# Antibody Fv variants against the HicA toxin of Corynebacterium

The target, Corynebacterium HicA toxin: MTRGFPTCSYKKIERIVRKYAGDPLRCNGSHCTYESPLNGKRFTLPKRAKDFKTHTVRKILVKDLGLSVEQAIQEVS

The starting Fv, with heavy (HC) and light (LC) chains each numbered sequentially: VH: EVQLVQSGAEVKKPGSSVKVSCKASGYTEPYLIIHWVRQAPGQGLEWIGEIRFQTDEIKYNQKFKDRATLTVDKSTSTAYMELSSLRSEDTAVYYCARLKLNEPGNYFDVWGQGTLVTVSS VL: DIQMTQSPSSVSASVGDRVTITCKASQSINNRLAWYQQKPGKSPKLLIYKAGNLASGVPSRFSDSGSGTDFTLTISSLQPEDFATYFCQQSFDKPWTFGGGTKVEIK

A model of the two together, with the target as the first chain:
């Protein structure tokens, strides 16, 4: 259960990711690769029309980007 | 305003170790990411590595991986860089720098004043 | 490691001159390039980050161009305070690497 997380558009998630990681290292079609300074890890963000589900929003912001749960909730609220 | 204040100059013998401190103050962000860079006299800049206060995650330049140790003390907002098995070519000014996370990109916005480490035989 | 080749190593110039410094990456770094200014005995100071973004408080006579592998820093009209050493730096892949520097000297 991803308590406190909403579904989220690609545009909103991309804006949050860019705030911390900056522009992508590269894009390959609809897939852009970022490197987060918060955890030093690379991850891919797929562009899509359908909103990300709550568990995916949490995964991207907490696991991939490296925000704390509290910070991630603040960003999407 | 963000400041990074480094420990004073050191004179060391070959084979010894040095530990340089970098105390951060004035930051408001919920993260602090410190990079270490050195500059030999009359030379360019060389990246040593980075450490994250929140996660203690570290990355080293492979050149230094066996001799450099990065640590942090979260209670004092202080980062440390230790370099062991010192040689004369390690004579340099050692800088800490804060990585600012920003759209569209990240950069070193605040640098410490530098710490001269002289290794003489 | 990504090598950053900077040229020239030095430039002798007068106040008011246009100065151009180039930096070449050994592979594409997209636009993940920064320019720093360093005066003797001082820490580096950021001029431009992520190619094309002028840092706060930096005069508009500083600009850059390029992407991929070839980058240029331009000082459109050199001022007395611009005599310094300039470095490029890539932030595309670790280890982050710097160009060898360009010393801009008074003619």
């Amino acid at each position: 259960m991803t308590r406190g997380f909403p579904t989220c558009s690609y545009k909103k998630i991309e804006r949050i990711v860019r705030k911390y990681a900056g522009d992508p290292l590269r894009c390959n079609g609809s897939h852009c690769t970022y490197e987060s300074p918060l955890n030093g890890k690379r991850f891919t963000l797929p562009k899509r029309a359908k909103d990300f589900k709550t568990h995916t929003v949490r995964k991207i912001l907490v696991k991939d980007l490296g925000l704390s749960v509290e910070q991630a909730i603040q960003e999407v609220s | 305003e963000v400041q990074l204040v480094q420990s004073g100059a050191e004179v060391k013998k070959p084979g010894s170790s040095v530990k340089v401190s970098c105390k951060a103050s004035g930051y408001t962000e919920p993260y602090l990411i410190i990079h270490w860079v050195r500059q030999a006299p009359g030379q360019g800049l060389e990246w040593i590595g980075e450490i994250r206060f929140q996660t203690d995650e570290i990355k080293y330049n492979q050149k230094f991986k066996d001799r450099a140790t990065l640590t942090v003390d979260k209670s004092t907002s202080t980062a440390y860089m230790e370099l062991s098995s010192l040689r004369s070519e390690d004579t340099a000014v050692y800088y800490c720098a804060r990585l600012k996370l920003n759209e569209p990109g990240n950069y070193f916005d605040v640098w410490g004043q530098g710490t001269l480490v002289t290794v003489s035989s | 490691d990504i090598q950053m080749t900077q040229s020239p190593s030095s430039v002798s110039a007068s106040v008011g001159d246009r100065v151009t410094i180039t930096c070449k990456a050994s592979q594409s770094i997209n636009n993940r390039l920064a320019w720093y200014q360093q005066k003797p005995g001082k820490s580096p100071k950021l001029l431009i980050y992520k190619a094309g973004n002028l840092a706060s408080g930096v005069p508009s006579r500083f600009s850059d161009s390029g992407s991929g592998t070839d980058f240029t820093l331009t000082i459109s009209s050199l001022q007395p305070e611009d005599f310094a050493t300039y470095f490029c730096q890539q932030s595309f892949d670790k280890p982050w690497t710097f160009g060898g520097g360009t010393k801009v000297e008074i003619k």

All structures and binding outcomes described here were predicted by computation rather than measured.

Candidate 1. Upon mutation of HC Gly105 to Asn, the complex was predicted to form less readily than with the starting design, which remained the running best. Either residue at this CDR-H3 position only grazed target Gly22, but LC Lys50 stopped packing against target Asp23, so the cost may have been indirect.

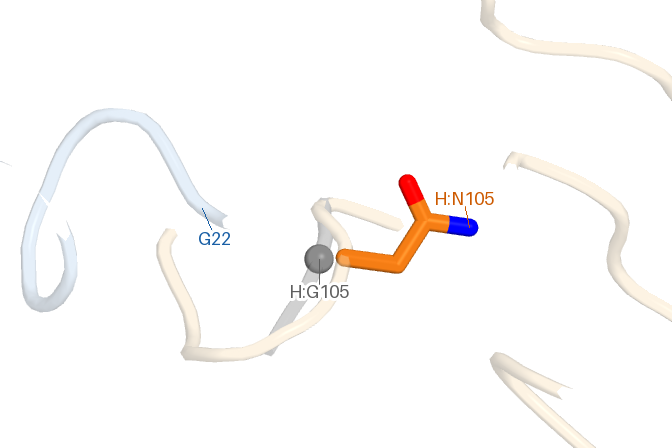
HC Gly105 to Asn beside target Gly22, with the old residue gray, the new one orange and the target blue. Only one of the repeated predictions is pictured each time, with dashes for its possible hydrogen bonds; the discussion ignores those that don't recur across predictions.

Candidate 2. HC Asn106 to Asp, compared with the running best, produced far looser predicted binding and was dropped. The CDR-H3 asparagine had hydrogen-bonded to the backbone of target Tyr20, whereas the mutant could not be placed reliably. Exchanging an amide for a charged group unable to donate a hydrogen bond was a plausible cause.

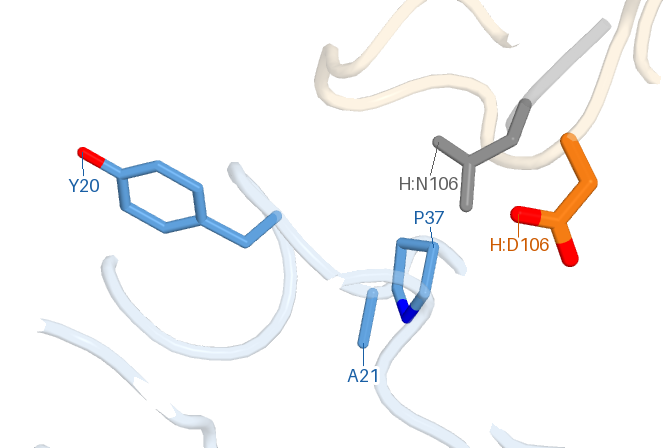
HC Asn106 to Asp, with target Tyr20, Ala21 and Pro37.

Candidate 3. Once HC Asn106 to His was introduced, the Fv became a far weaker binder in the model, and asparagine stayed. Histidine bonded to the backbone of target Ala21 instead of Tyr20 and lay against Pro37. HC Arg52 lost its packing on that proline, while HC Tyr31 reached target Leu67. Together, the two replacements suggested a site suited to a small, neutral amide.

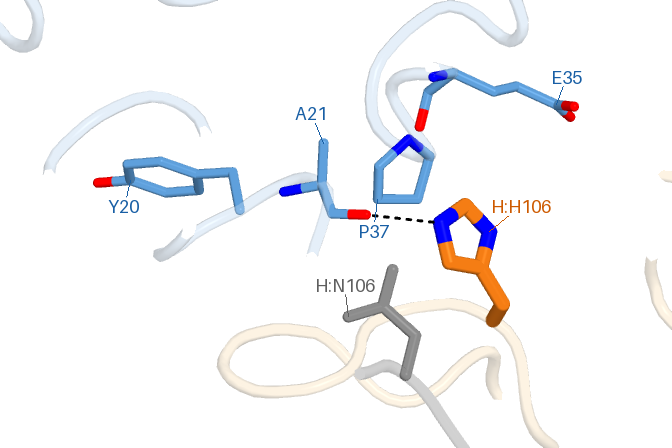
HC Asn106 to His, with target Tyr20, Ala21, Glu35 and Pro37.

Candidate 4. Upon mutation of LC Phe92 to Tyr, the modelled complex formed more readily, giving a new running best. Both CDR-L3 residues rested on target Leu25 and hydrogen-bonded through their backbone to target Arg42. Elsewhere, HC Arg52 lost packing with target Pro37 and Leu38, as did HC Leu99 with Pro37. The hydroxyl may have suited the polar surroundings near target Arg26, but the contacts did not explain the gain.

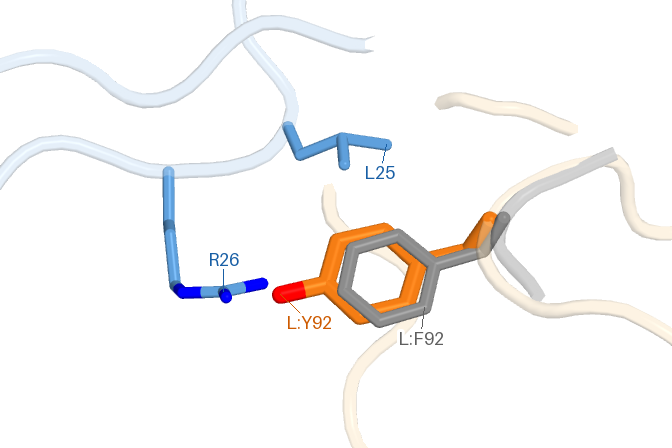
LC Phe92 to Tyr, with target Leu25 and Arg26.

Candidate 5. HC Glu57 to Tyr produced tighter predicted binding than the running best and was carried forward. The CDR-H2 glutamate had touched target Asn39, while the ring covered Gly40 too, probably fitting this loop better. HC Tyr31 gained packing with target Leu67 and a hydrogen bond to the Ser68 backbone. HC Arg52 exchanged packing on target Asn39 for a bond to the Leu38 backbone, and HC Leu101 lost contact with that leucine.

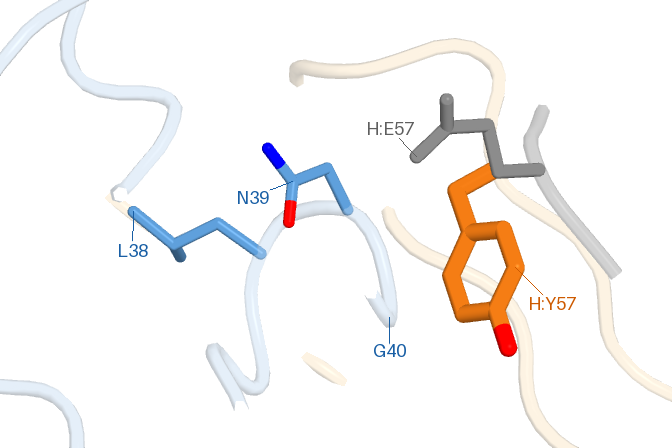
HC Glu57 to Tyr, with target Leu38, Asn39 and Gly40.

Candidate 6. Once HC Tyr31 to Arg was introduced, predicted binding became far weaker, and the mutation was discarded. The CDR-H1 tyrosine had nestled against target Tyr20, Leu38 and Leu67 and bonded to the Ser68 backbone. Arginine engaged only target Tyr20, through packing and a hydrogen bond. New hydrogen bonds from HC Asn106, LC Asn30 and LC Asn31 apparently could not offset placing a charge on this largely nonpolar patch.

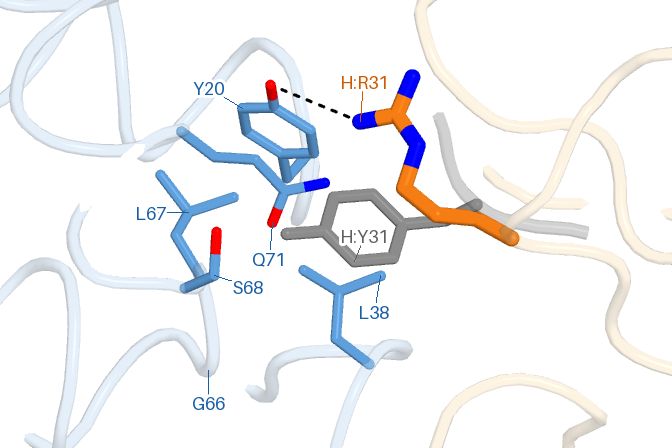
HC Tyr31 to Arg, with target Tyr20, Leu38, Leu67 and Ser68.

Candidate 7. Upon mutation of HC Tyr31 to Ile, the complex was expected to form less readily, so tyrosine was retained. Isoleucine kept the packing with target Tyr20 and Leu38 but lost Leu67 and the bond to Ser68. Its milder penalty relative to arginine suggested that nonpolar character met part of the need, with tyrosine's reach and hydroxyl supplying the rest.

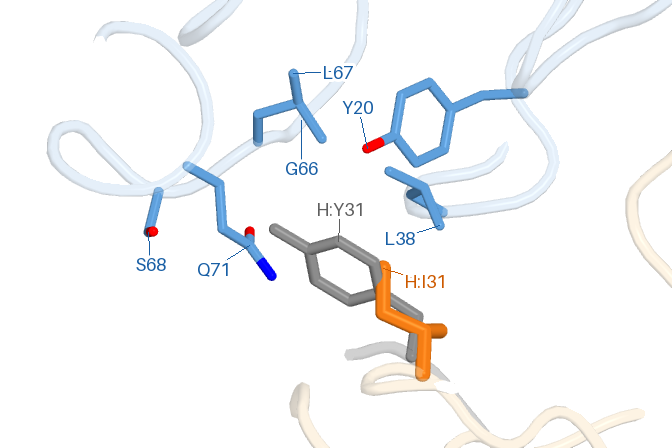
HC Tyr31 to Ile, with target Tyr20, Leu38, Leu67 and Ser68.

Candidate 8. HC Gly105 to Asn, now made in the updated running best, produced roughly equivalent predicted binding and was not kept. Marginal contact with target Gly22 gave way to marginal contact with Asp23, against which LC Lys50 again ceased to pack. The contacts did not reveal why the earlier penalty disappeared.

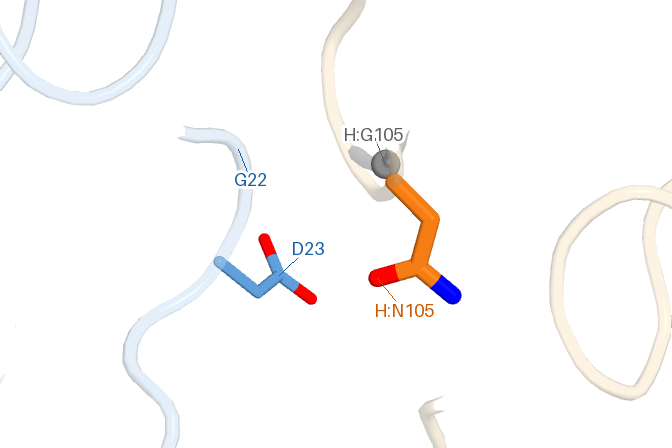
HC Gly105 to Asn, with target Gly22 and Asp23.

Candidate 9. Once HC Tyr57 to Phe was introduced, the modelled Fv became neither a clearly tighter nor a weaker binder, and tyrosine stayed. Both rings lay over target Asn39 and Gly40, implying that the aromatic surface mattered more than the hydroxyl.

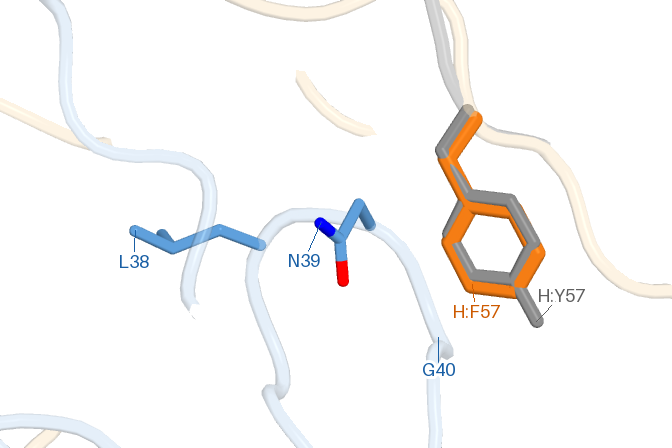
HC Tyr57 to Phe, with target Leu38, Asn39 and Gly40.

Candidate 10. Upon mutation of LC Arg32 to Leu, the computed complex formed less readily, and the running best stood. Leucine preserved this CDR-L1 position's contact with target Leu25 but gave up the hydrogen bond to the Asp23 backbone. HC Arg52 also lost packing with target Leu38. The likeliest cost was the removal of a positively charged donor beside an acidic residue.

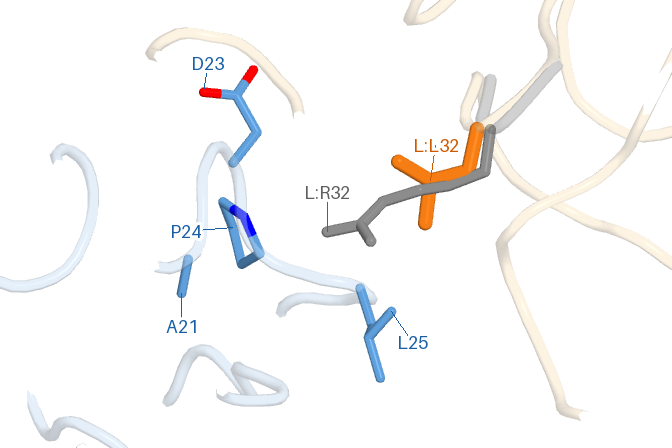
LC Arg32 to Leu, with target Ala21, Asp23, Pro24 and Leu25.

Candidate 11. HC Ile33 to Leu produced predicted binding comparable to the running best and was set aside. In CDR-H1, leucine touched target Pro37 and Leu38, where isoleucine had touched only the proline. However, HC Arg52 lost both its packing and its hydrogen bond with target Leu38, so gain and loss may have cancelled.

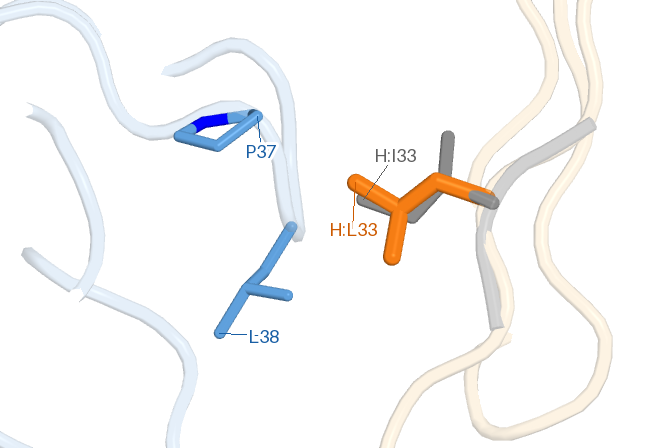
HC Ile33 to Leu, with target Pro37 and Leu38.

Candidate 12. Once HC Asn102 to Gly was introduced, expected affinity hardly moved, and the running best was unchanged. The CDR-H3 asparagine had merely brushed target Arg18, Lys19 and Gly22. Glycine made a backbone-to-backbone hydrogen bond with target Lys19, and HC Glu103 gained a salt bridge to Arg18 in the same target helix. Greater loop flexibility may have offset these additions.

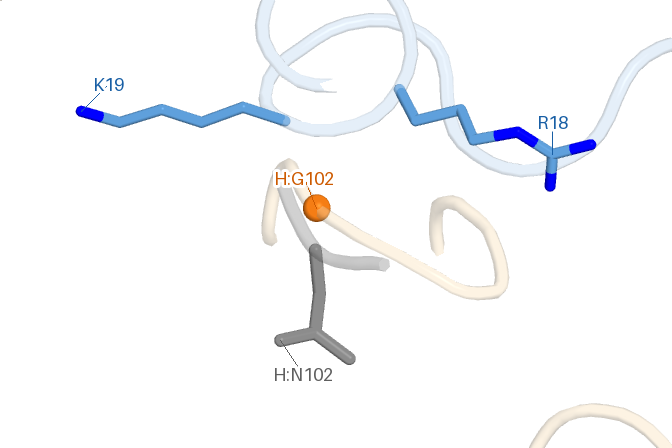
HC Asn102 to Gly, with target Arg18 and Lys19.

Candidate 13. Upon mutation of HC Leu99 to Glu, the complex was predicted to form far less readily, and leucine was kept. It had made only glancing contact with target Pro37, yet the mutant yielded no dependable binding arrangement. A charge near the base of CDR-H3 may have disturbed the loop or been poorly tolerated beside the proline.

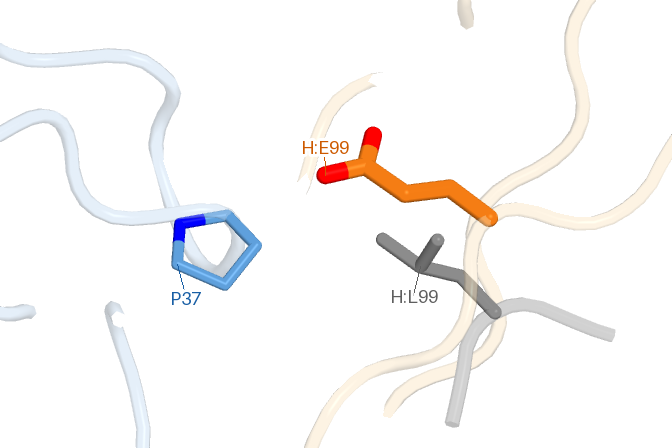
HC Leu99 to Glu, with target Pro37.

Candidate 14. HC Arg52 to Val produced tighter computed binding, and this candidate became the running best. The CDR-H2 arginine had hydrogen-bonded to the backbones of target Pro37 and Leu38 and packed against Leu38, whereas valine kept only the packing. Those bonds perhaps had not repaid the cost of immobilizing and desolvating a long, charged side chain on a nonpolar surface.

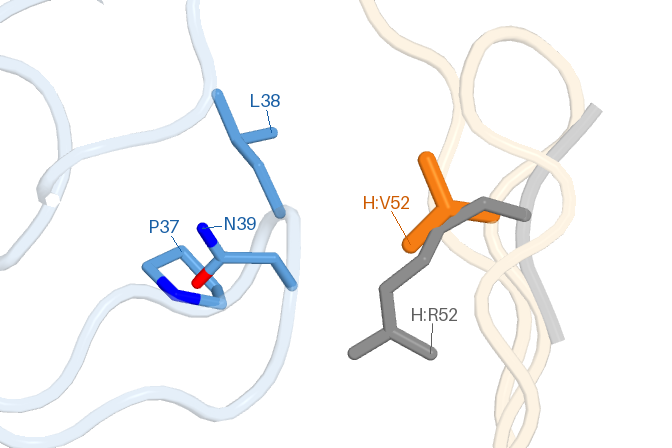
HC Arg52 to Val, with target Pro37, Leu38 and Asn39.

Candidate 15. Once LC Asp93 to Glu was introduced, the Fv was predicted to bind about as tightly as before, and aspartate remained. The CDR-L3 aspartate had formed a salt bridge with target Arg42, which the longer glutamate scarcely contacted. The bridge therefore seemed to contribute little.

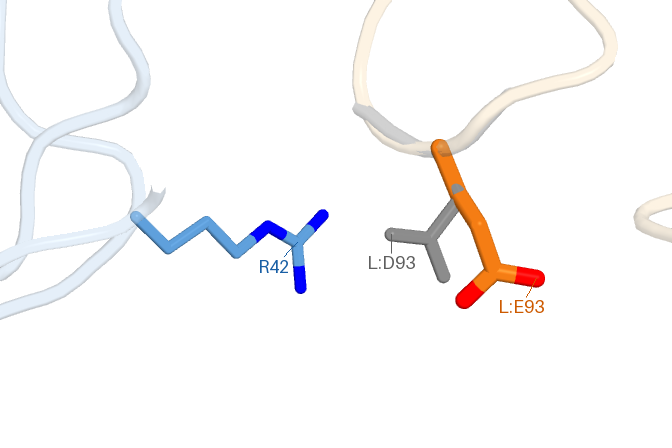
LC Asp93 to Glu, with target Arg42.

Candidate 16. Upon mutation of HC Leu101 to Thr, the modelled complex formed about as readily, and the change was not adopted. The smaller CDR-H3 residue held on to target Tyr20 but lost Pro37. New packing between HC Ile33 and target Leu38 possibly compensated.

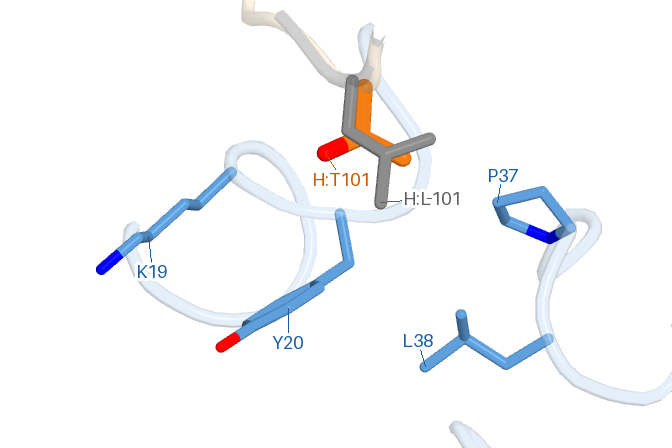
HC Leu101 to Thr, with target Lys19, Tyr20, Pro37 and Leu38.

The best design overall was candidate 14, combining LC Phe92 to Tyr, HC Glu57 to Tyr and HC Arg52 to Val. Its predicted binding was far better than the starting design's, and its interface was modelled with confidence.

Its sequence was: VH: EVQLVQSGAEVKKPGSSVKVSCKASGYTEPYLIIHWVRQAPGQGLEWIGEIVFQTDYIKYNQKFKDRATLTVDKSTSTAYMELSSLRSEDTAVYYCARLKLNEPGNYFDVWGQGTLVTVSS VL: DIQMTQSPSSVSASVGDRVTITCKASQSINNRLAWYQQKPGKSPKLLIYKAGNLASGVPSRFSDSGSGTDFTLTISSLQPEDFATYFCQQSYDKPWTFGGGTKVEIK

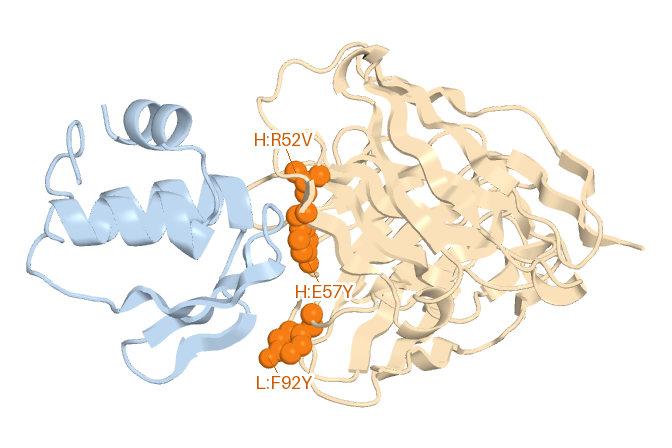
The final complex, with the target pale blue, the binder pale orange and the side chains that differ from the start as orange spheres.

Against this target, the predictions favored aromatic and compact nonpolar side chains around the HicA loop from Pro37 to Gly40: valine at HC 52, tyrosine or phenylalanine at HC 57, and isoleucine or leucine at HC 33. They preferred tyrosine at HC 31, which spanned target Tyr20, Leu38, Leu67 and Gln71, and at LC 92, which in the final model lay on target Leu25 and hydrogen-bonded to Arg26. They also favored retaining HC Asn106 and LC Arg32, which bonded to the target backbone at Tyr20 and Asp23, respectively.

The predictions weighed most heavily against arginine at HC 31, glutamate at HC 99, and aspartate or histidine at HC 106, and less heavily against isoleucine at HC 31 and leucine at LC 32. Asparagine at HC 105 was neutral at best, while HC 101, HC 102 and LC 93 tolerated the replacements tried. On the whole, they favored keeping charge off the nonpolar surface around target Pro37 and Leu38 while preserving hydrogen bonds to the nearby backbone of Tyr20 and Asp23.